Client: The site on this DUF2203 family protein from Actinomycetota mixes greasy side chains with charged ones, across helices, strands and loops. How can a nanobody cover the first kind without stranding the second away from water?

The target sequence is: MSEEHAFTVEEANGLIPELSRALVAIRDAHREILAGAQPFRRRAPTDGGGRQPDGYWEAMATLRRELEGLIGKGIVLRDAETGLIDFPSRRDDREVFLCWRLGEKQVGYWHGPESGFAGRRPL

The starting nanobody is: QVQLVESGGGLVQAGGSLRLSCAASGLTEFVLYIGWFRQAPGKEREFVAAISYDGKTIYADSVKGRFTISRDNSKNTQYLQMNSLKPEDTAVYYCAAIFSRRPRSASYYAYWGQGTQVTVSS

The predicted pose of the binder on its target:
């Protein structure tokens, strides 16, 4: 799928069940990676001499796989913690983004290339 | 999340050189490009250069041949060497990180630094 693909609202909505699962996985993996990297944990005695927890490497693999999936579809991740994404789209022959956040039932907003979530407008 | 901190800006005479640094931290292993943009007062933010994690470089025509972007993966730091500076290069320079294959488009960048001022006097 090319970076130049323009999504319709229907196409984006059809992906929401898959993307909801992917974004939960990304968020959970991101949280796990950050927890494993905290400085005070590196100073504490460990069973394995300072090695990362086993879940850290599985979280890295999950994040890589899910991000590669988004990139391959041409979807732009904006915020891993909140699950905010943009779908490149077109409106009146201009490039725009369809804006969706994890937990929203469907794509209901768009914004221009110079604005973001705070400036999004209803479809 | 990715955090980016620029440094190395300053005042320099026309014809001079500066090297900007962009130190990246956080979830940097999945960033496709680090890019540099600049913004002069009253103007839109403009693409300058970008480098991919495997070393591919892209330049705006206005800086090609004068600016060189490079990367030190061991320090998770990117550099913009700016030579033959002109008063027209005066701007706030921002580094940014992108997770898509559109490195020239500012609207696709997810994380931005706070910027470093470059002033080129005649």
């Amino acid at each position: 799928m090319s970076e130049e693909h323009a999504f319709t609202v229907e196409e984006a909505n059809g992906l929401i069940p898959e993307l909801s699962r992917a974004l939960v996985a990304i968020r959970d993996a991101h949280r796990e990676i950050l927890a494993g990297a905290q400085p005070f944990r590196r100073r504490a005695p460990t069973d394995g001499g300072g090695r990362q927890p086993d879940g850290y490497w599985e979280a890295m693999a999950t994040l890589r796989r899910e991000l590669e999936g988004l990139i391959g579809k041409g979807i732009v991740l904006r915020d891993a913690e909140t699950g905010l994404i943009d779908f490149p789209s077109r409106r009146d022959d201009r490039e725009v983004f369809l804006c969706w956040r994890l937990g929203e039932k469907q794509v209901g907003y768009w914004h221009g290339p110079e604005s973001g979530f705070a400036g999004r407008r209803p479809l | 999340q990715v955090q980016l901190v620029e440094s190395g800006g300053g005042l320099v005479q026309a014809g001079g050189s500066l090297r900007l640094s962009c130190a990246a931290s956080g979830l940097t292993e999945f960033v496709l490009y680090i890019g540099w943009f600049r913004q002069a007062p009253g103007k839109e933010r403009e693409f300058v250069a970008a480098i991919s994690y495997d070393g591919k470089t892209i330049y705006a025509d206005s800086v090609k041949g004068r600016f060189t972007i490079s990367r030190d993966n061991s320090k998770n730091t990117q550099y913009l060497q700016m030579n033959s500076l002109k008063p027209e290069d005066t701007a706030v320079y921002y580094c940014a990180a992108i997770f898509s294959r559109r490195p020239r488009s500012a609207s696709y960048y997810a994380y931005w630094g706070q910027g470093t001022q470059v002033t080129v006097s005649s």

Consultant: It needs hydrocarbon against hydrocarbon, and partners for the polar groups it buries. Every structure and binding effect here is a computer prediction, not a measurement. Numbering runs sequentially along each chain, with no antibody scheme, and mutations always belong to the binder.

In the starting model, the binder's CDR1 loop rests on the target's helices, with F30 against target M60, L63, R64 and L67. Its CDR3 loop lies along the target's strands, with Y108 against target V76, P88 and F97.

Client: Does the first trial, R101F/Y109S in CDR3, weaken or strengthen the predicted grip?

Consultant: It weakens it greatly, so the starting design stays. Binder R101 touches target E3 and I71 and makes a backbone hydrogen bond with E3, while binder Y109 makes one with target R78. The variant has no reliable pose, so neither its new contacts nor the responsible mutation can be identified.

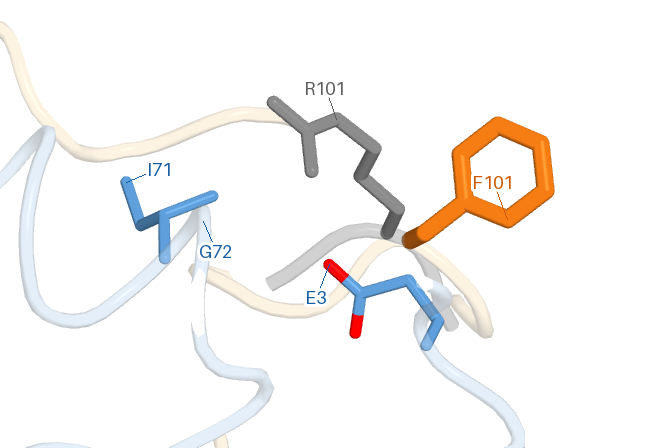
R101F, overlaid on the earlier pose near target E3, I71 and G72, with the old side chain gray, the new one orange and target residues blue. Throughout, dashed lines are the polar contacts of just the one model drawn; only those that persist from model to model count as bonds in the text.

Client: Would you expect E29I/A110S to destabilise the complex?

Consultant: No, it is likely much more stable, and becomes the best design so far. In CDR3, A110 only grazes target L77 and R78, whereas serine hydrogen-bonds to the L77 backbone and rests against R78. A small hydroxyl plausibly suits this strand's polar backbone. In CDR1, E29 touches target M60, but isoleucine finds no lasting partner. Binder F99 also gains target L67, while binder Q1 loses a hydrogen bond to target H30. Both mutations carry forward, and neither can take sole credit.

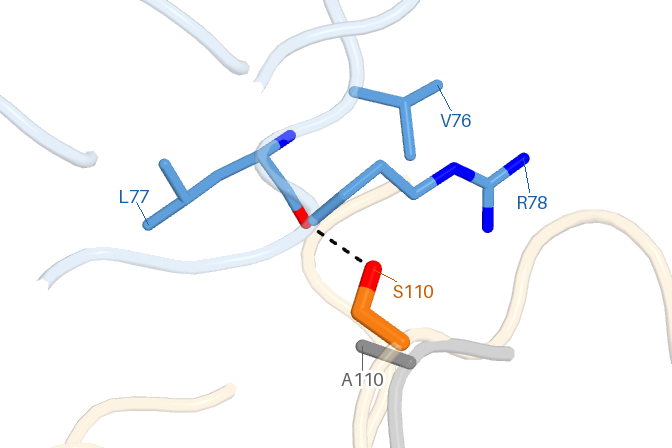
A110S beside target V76, L77 and R78.

Client: Rate Y53R, in CDR2, as positive, negative or null for predicted affinity.

Consultant: Null, most likely, so it is not kept. The tyrosine has no stable contact, and the arginine ends up near target R64, a like charge that offers no attraction.

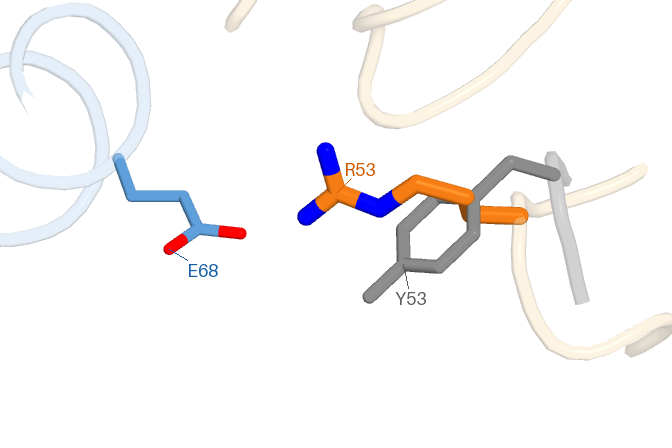
Y53R with target E68.

Client: True or false: compared with the best design so far, F99I/Y108D changes predicted binding very little.

Consultant: False; it deteriorates sharply. Binder F99 covers target L67, I71 and L77, and isoleucine reaches only the first two. Aspartate gives up Y108's packing against target V76, P88 and F97 and brings a negative charge near target E95. Binder F30 also loses target M60. Reduced hydrophobic cover and repulsion could both contribute.

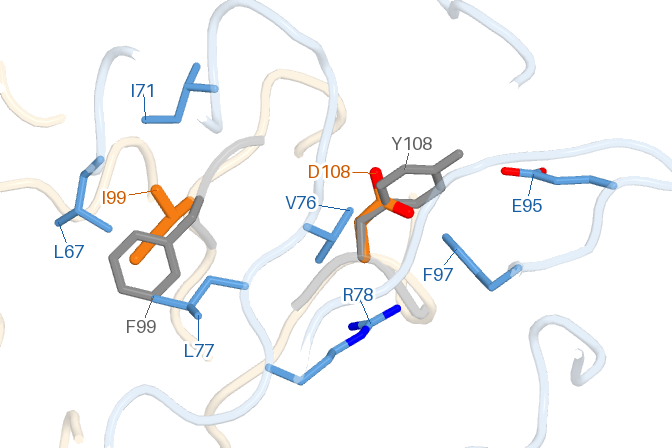
F99I/Y108D among target L67, I71, V76, L77, E95 and F97.

Client: Is it correct to say that F99Y/R102Y outperforms the best design so far?

Consultant: Incorrect; it is predicted to fall far short. Y99 keeps target L67 and L77 but loses I71. Binder R102 forms salt bridges with target E4 and E95, whereas tyrosine merely leans on E4. A hydroxyl among greasy residues and a lost charge pairing are both plausible costs, despite new contacts from binder T28 and Y108.

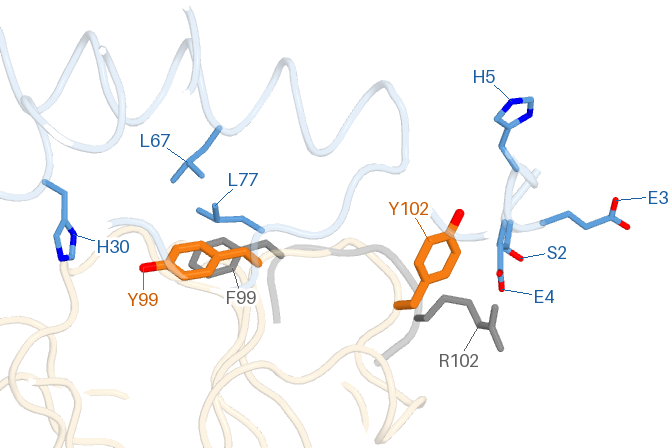
F99Y/R102Y with target E4, L67 and L77.

Client: Does L32A/S105R loosen or tighten the modelled grip?

Consultant: Neither, it is essentially unchanged, and the pair is not kept. Alanine loses the contact that L32, in CDR1, makes with target I71. In CDR3, S105 has no regular partner, but arginine forms salt bridges with target E4 and E95. Binder T28 and V31 also pick up helix contacts, so gains and losses may cancel.

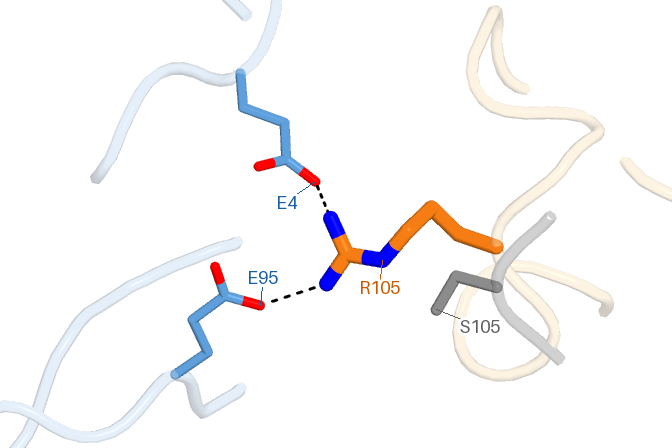
S105R with target E4 and E95.

Client: Would you expect Y109K/S110E to make the complex less stable?

Consultant: Yes, it is likely far less stable. Binder Y109 and S110 hydrogen-bond to target R78 and L77, respectively, and the variant cannot be placed with confidence. Two long, charged side chains may fit poorly so close to the strand.

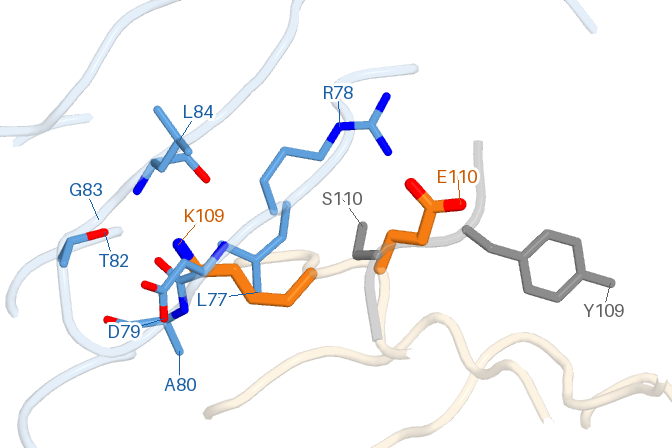
Y109K/S110E, overlaid on the earlier pose near target L77, R78, D79 and A80.

Client: How do you rate F30I/F99K for predicted affinity?

Consultant: Strongly negative, most likely. Binder F30 lies against target M60, L63 and R64, and binder F99 against target L67, I71 and L77. No dependable pose emerges without the two rings. Burying a lysine charge among hydrocarbon side chains would be costly, though the loss of F30 may matter too.

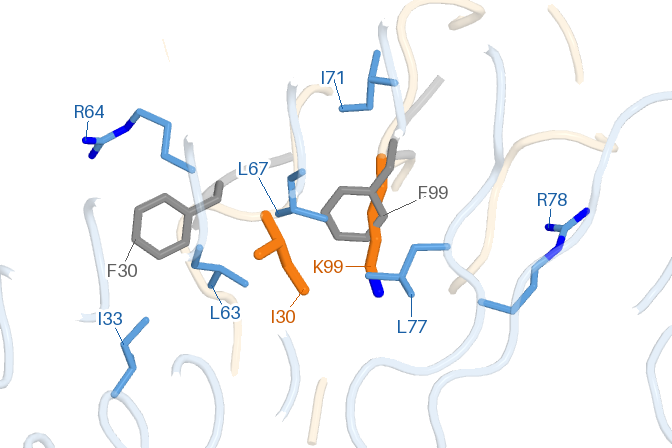
F30I/F99K with target L63, R64, L67, I71 and L77.

Client: True or false: R101K/S110A makes little difference to predicted binding.

Consultant: False; it worsens greatly. K101 still touches target I71, but lacks the arginine's hydrogen bond to that residue's backbone. A110 still touches target R78, but has no hydroxyl for the target's L77 backbone. Keeping charge and approximate size seems insufficient when both bonds go, although their separate costs are unknown.

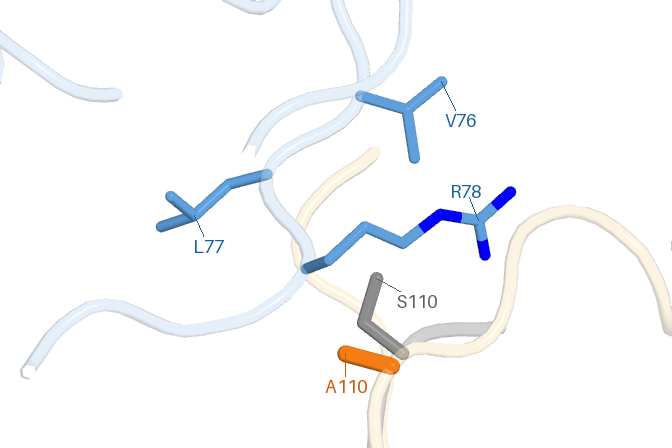
S110A beside target V76, L77 and R78.

Client: Is it fair to say that R102N beats the best design so far?

Consultant: No; it is predicted to underperform. Asparagine hydrogen-bonds to target S2 and E4 and packs against E4, but the salt bridges with target E4 and E95 disappear. This lone mutation suggests that neutral hydrogen bonds do not replace a positive charge in this acidic corner.

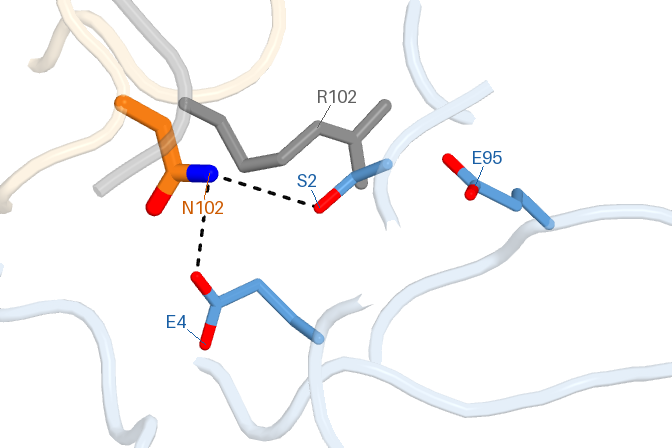
R102N with target S2, E4 and E95.

Client: Does L27H/F99K weaken or strengthen the predicted hold?

Consultant: It weakens it severely. Binder L27, in CDR1, touches target H30, L63 and L67 and makes a backbone hydrogen bond with H30, while binder F99 covers the neighbouring greasy patch. Both become more polar, and the pose is uncertain. F99K now appears in two such variants, which makes it suspect without isolating it.

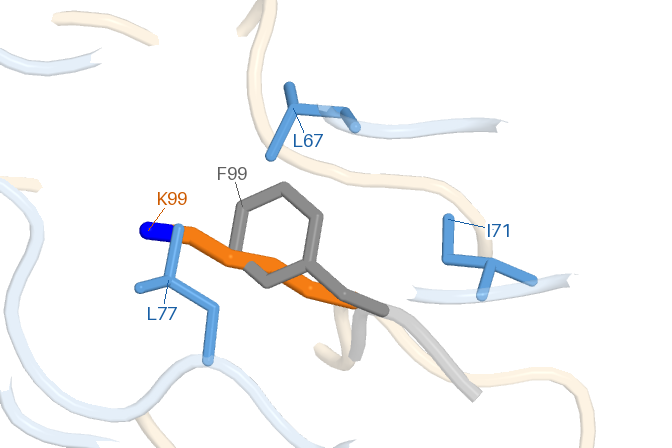
F99K with target L67, I71 and L77.

Client: Would you expect R102D/Y111R, both in CDR3, to destabilise the complex?

Consultant: Yes, it is likely destabilised by a wide margin. Aspartate loses the salt bridges and hardly reaches target S2 and E4, consistent with that corner preferring positive charge. Binder Y111 hydrogen-bonds to the backbone of target A80, whereas arginine bonds to that of target R78. Binder F99 also loses target L67 and L77, though binder Q1 gains hydrogen bonds.

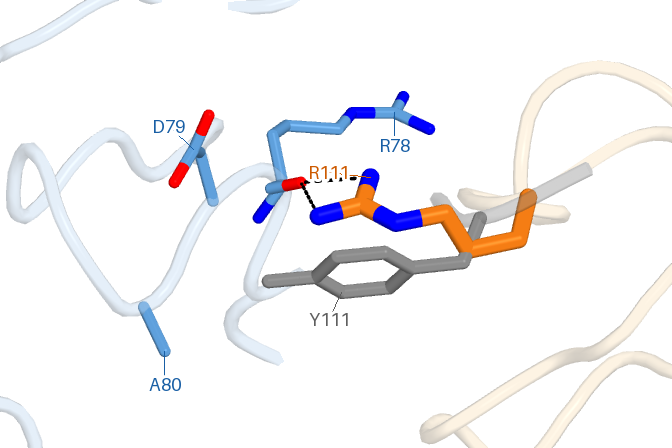
Y111R beside target R78, D79 and A80.

Client: Is G26D/L27V, in CDR1, positive, negative or null for predicted affinity?

Consultant: Null, most likely, and it is not adopted. G26 only brushes target H30 and L34, while aspartate hydrogen-bonds to H30. Valine trades L27's contacts for one with target I33. Binder F30 loses target R64, and binder F99 loses target L67. The new contacts may offset the lost ones.

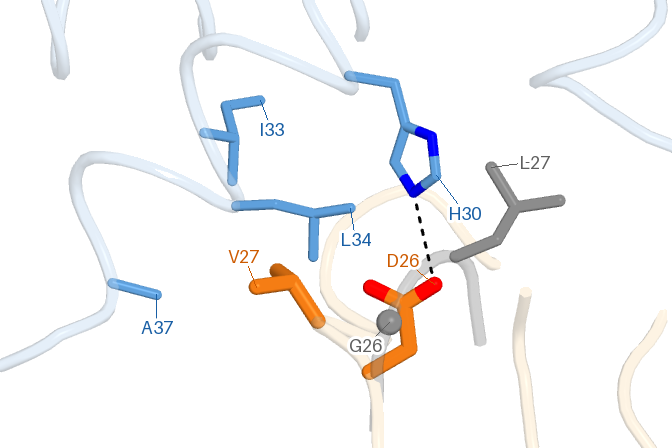
G26D/L27V near target H30, I33 and L34, with the old binder overlaid on the new pose.

Client: True or false: Y108R/S110N leaves predicted binding nearly unchanged.

Consultant: False; it drops steeply. R108 keeps target P88 and F97 and adds a salt bridge with target E95, but loses target V76. N110 keeps the bond to the target's L77 backbone but no longer packs against target R78. Binder F99 loses target L77, while binder R101 and R102 gain target E3. Close fit along the strand seems to matter more than an extra salt bridge.

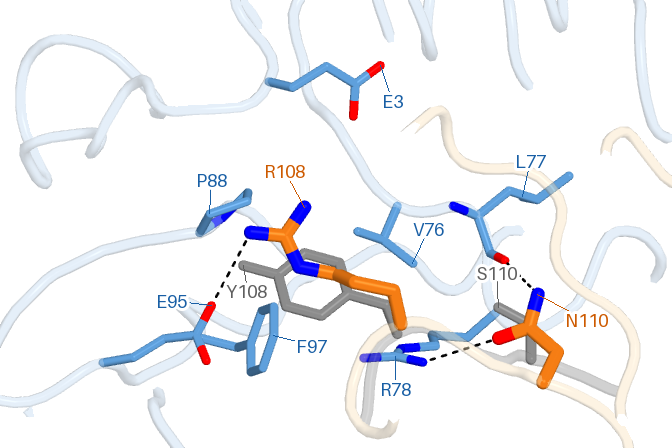
Y108R/S110N with target V76, L77, R78, P88, E95 and F97.

Client: Is it correct to say that T28L/Y53R outperforms the best design so far?

Consultant: Correct; it is predicted to bind better, and both mutations carry forward. Position 28, in CDR1, has no persistent contact as threonine or leucine. R53 now forms a salt bridge with target E68, where tyrosine has no partner. Since Y53R alone makes little difference, the gain seems to need T28L, acting by itself or helping the arginine settle.

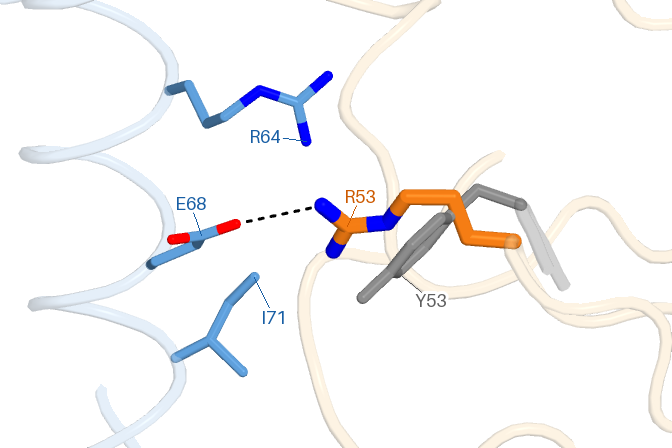
Y53R with target R64, E68 and I71.

Client: Does I58V, in CDR2, weaken or strengthen the modelled grip?

Consultant: Neither, it is about the same, so I58 stays. Neither side chain makes lasting contact with the target, which may be why one carbon fewer hardly matters.

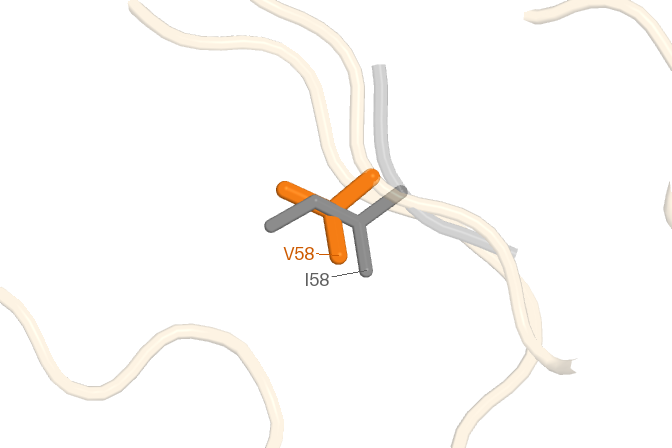
I58V, with no target residue close enough to draw.

Client: Would you expect V31A, in CDR1, to destabilise the complex?

Consultant: No, it is likely stabilised, and the mutation is kept. Neither valine nor alanine consistently touches the target, and binder F99 loses target L77, so the contacts do not explain the gain.

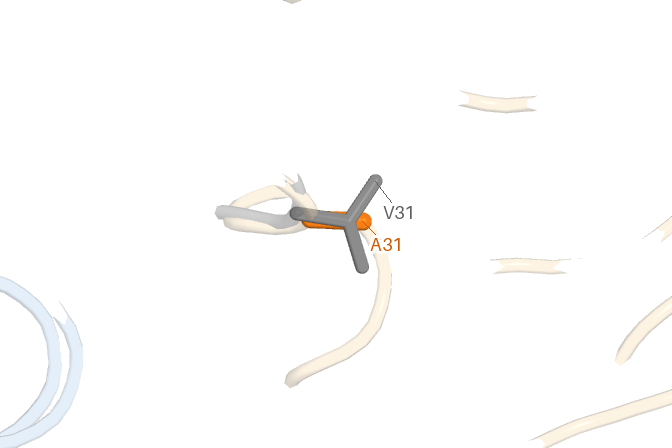
V31A, with no target residue near enough to show.

Client: Which design is best overall?

Consultant: The one carrying T28L/E29I/V31A/Y53R/A110S. It has a confidently modelled interface and is predicted to bind far better than the start.

Its sequence is: QVQLVESGGGLVQAGGSLRLSCAASGLLIFALYIGWFRQAPGKEREFVAAISRDGKTIYADSVKGRFTISRDNSKNTQYLQMNSLKPEDTAVYYCAAIFSRRPRSASYYSYWGQGTQVTVSS

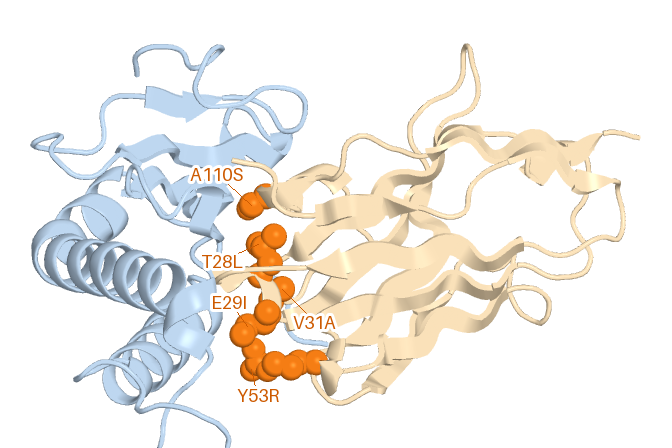
The whole final complex, with the target pale blue, the binder pale orange and side chains that differ from the start as orange spheres.

Client: What does this target want from a binder?

Consultant: The predictions favor hydrophobic cover on the helices: binder F30 over target M60, L63, R64 and L67, and binder F99 over target L67 and I71, flanked by binder L27 and L32. Along the strands, they favor an aromatic Y108 against target V76, P88 and F97, a small hydroxyl at binder 110 for the target's L77 backbone, and hydrogen bonds from binder S107, Y109 and Y111 to target R78 and A80.

Around that core, they favor arginine at binder 101 for the target's I71 backbone and at 102 for target E4 and E95. Binder R53 pairs with target E68, though it remains near target R64 and brings no gain alone.

They disfavor removing the positive charge at binder 102, replacing the rings at 30, 99 and 108, and putting long charged side chains at 109 and 110. Most of those warnings rest on paired mutations, and only the one at 102 is isolated.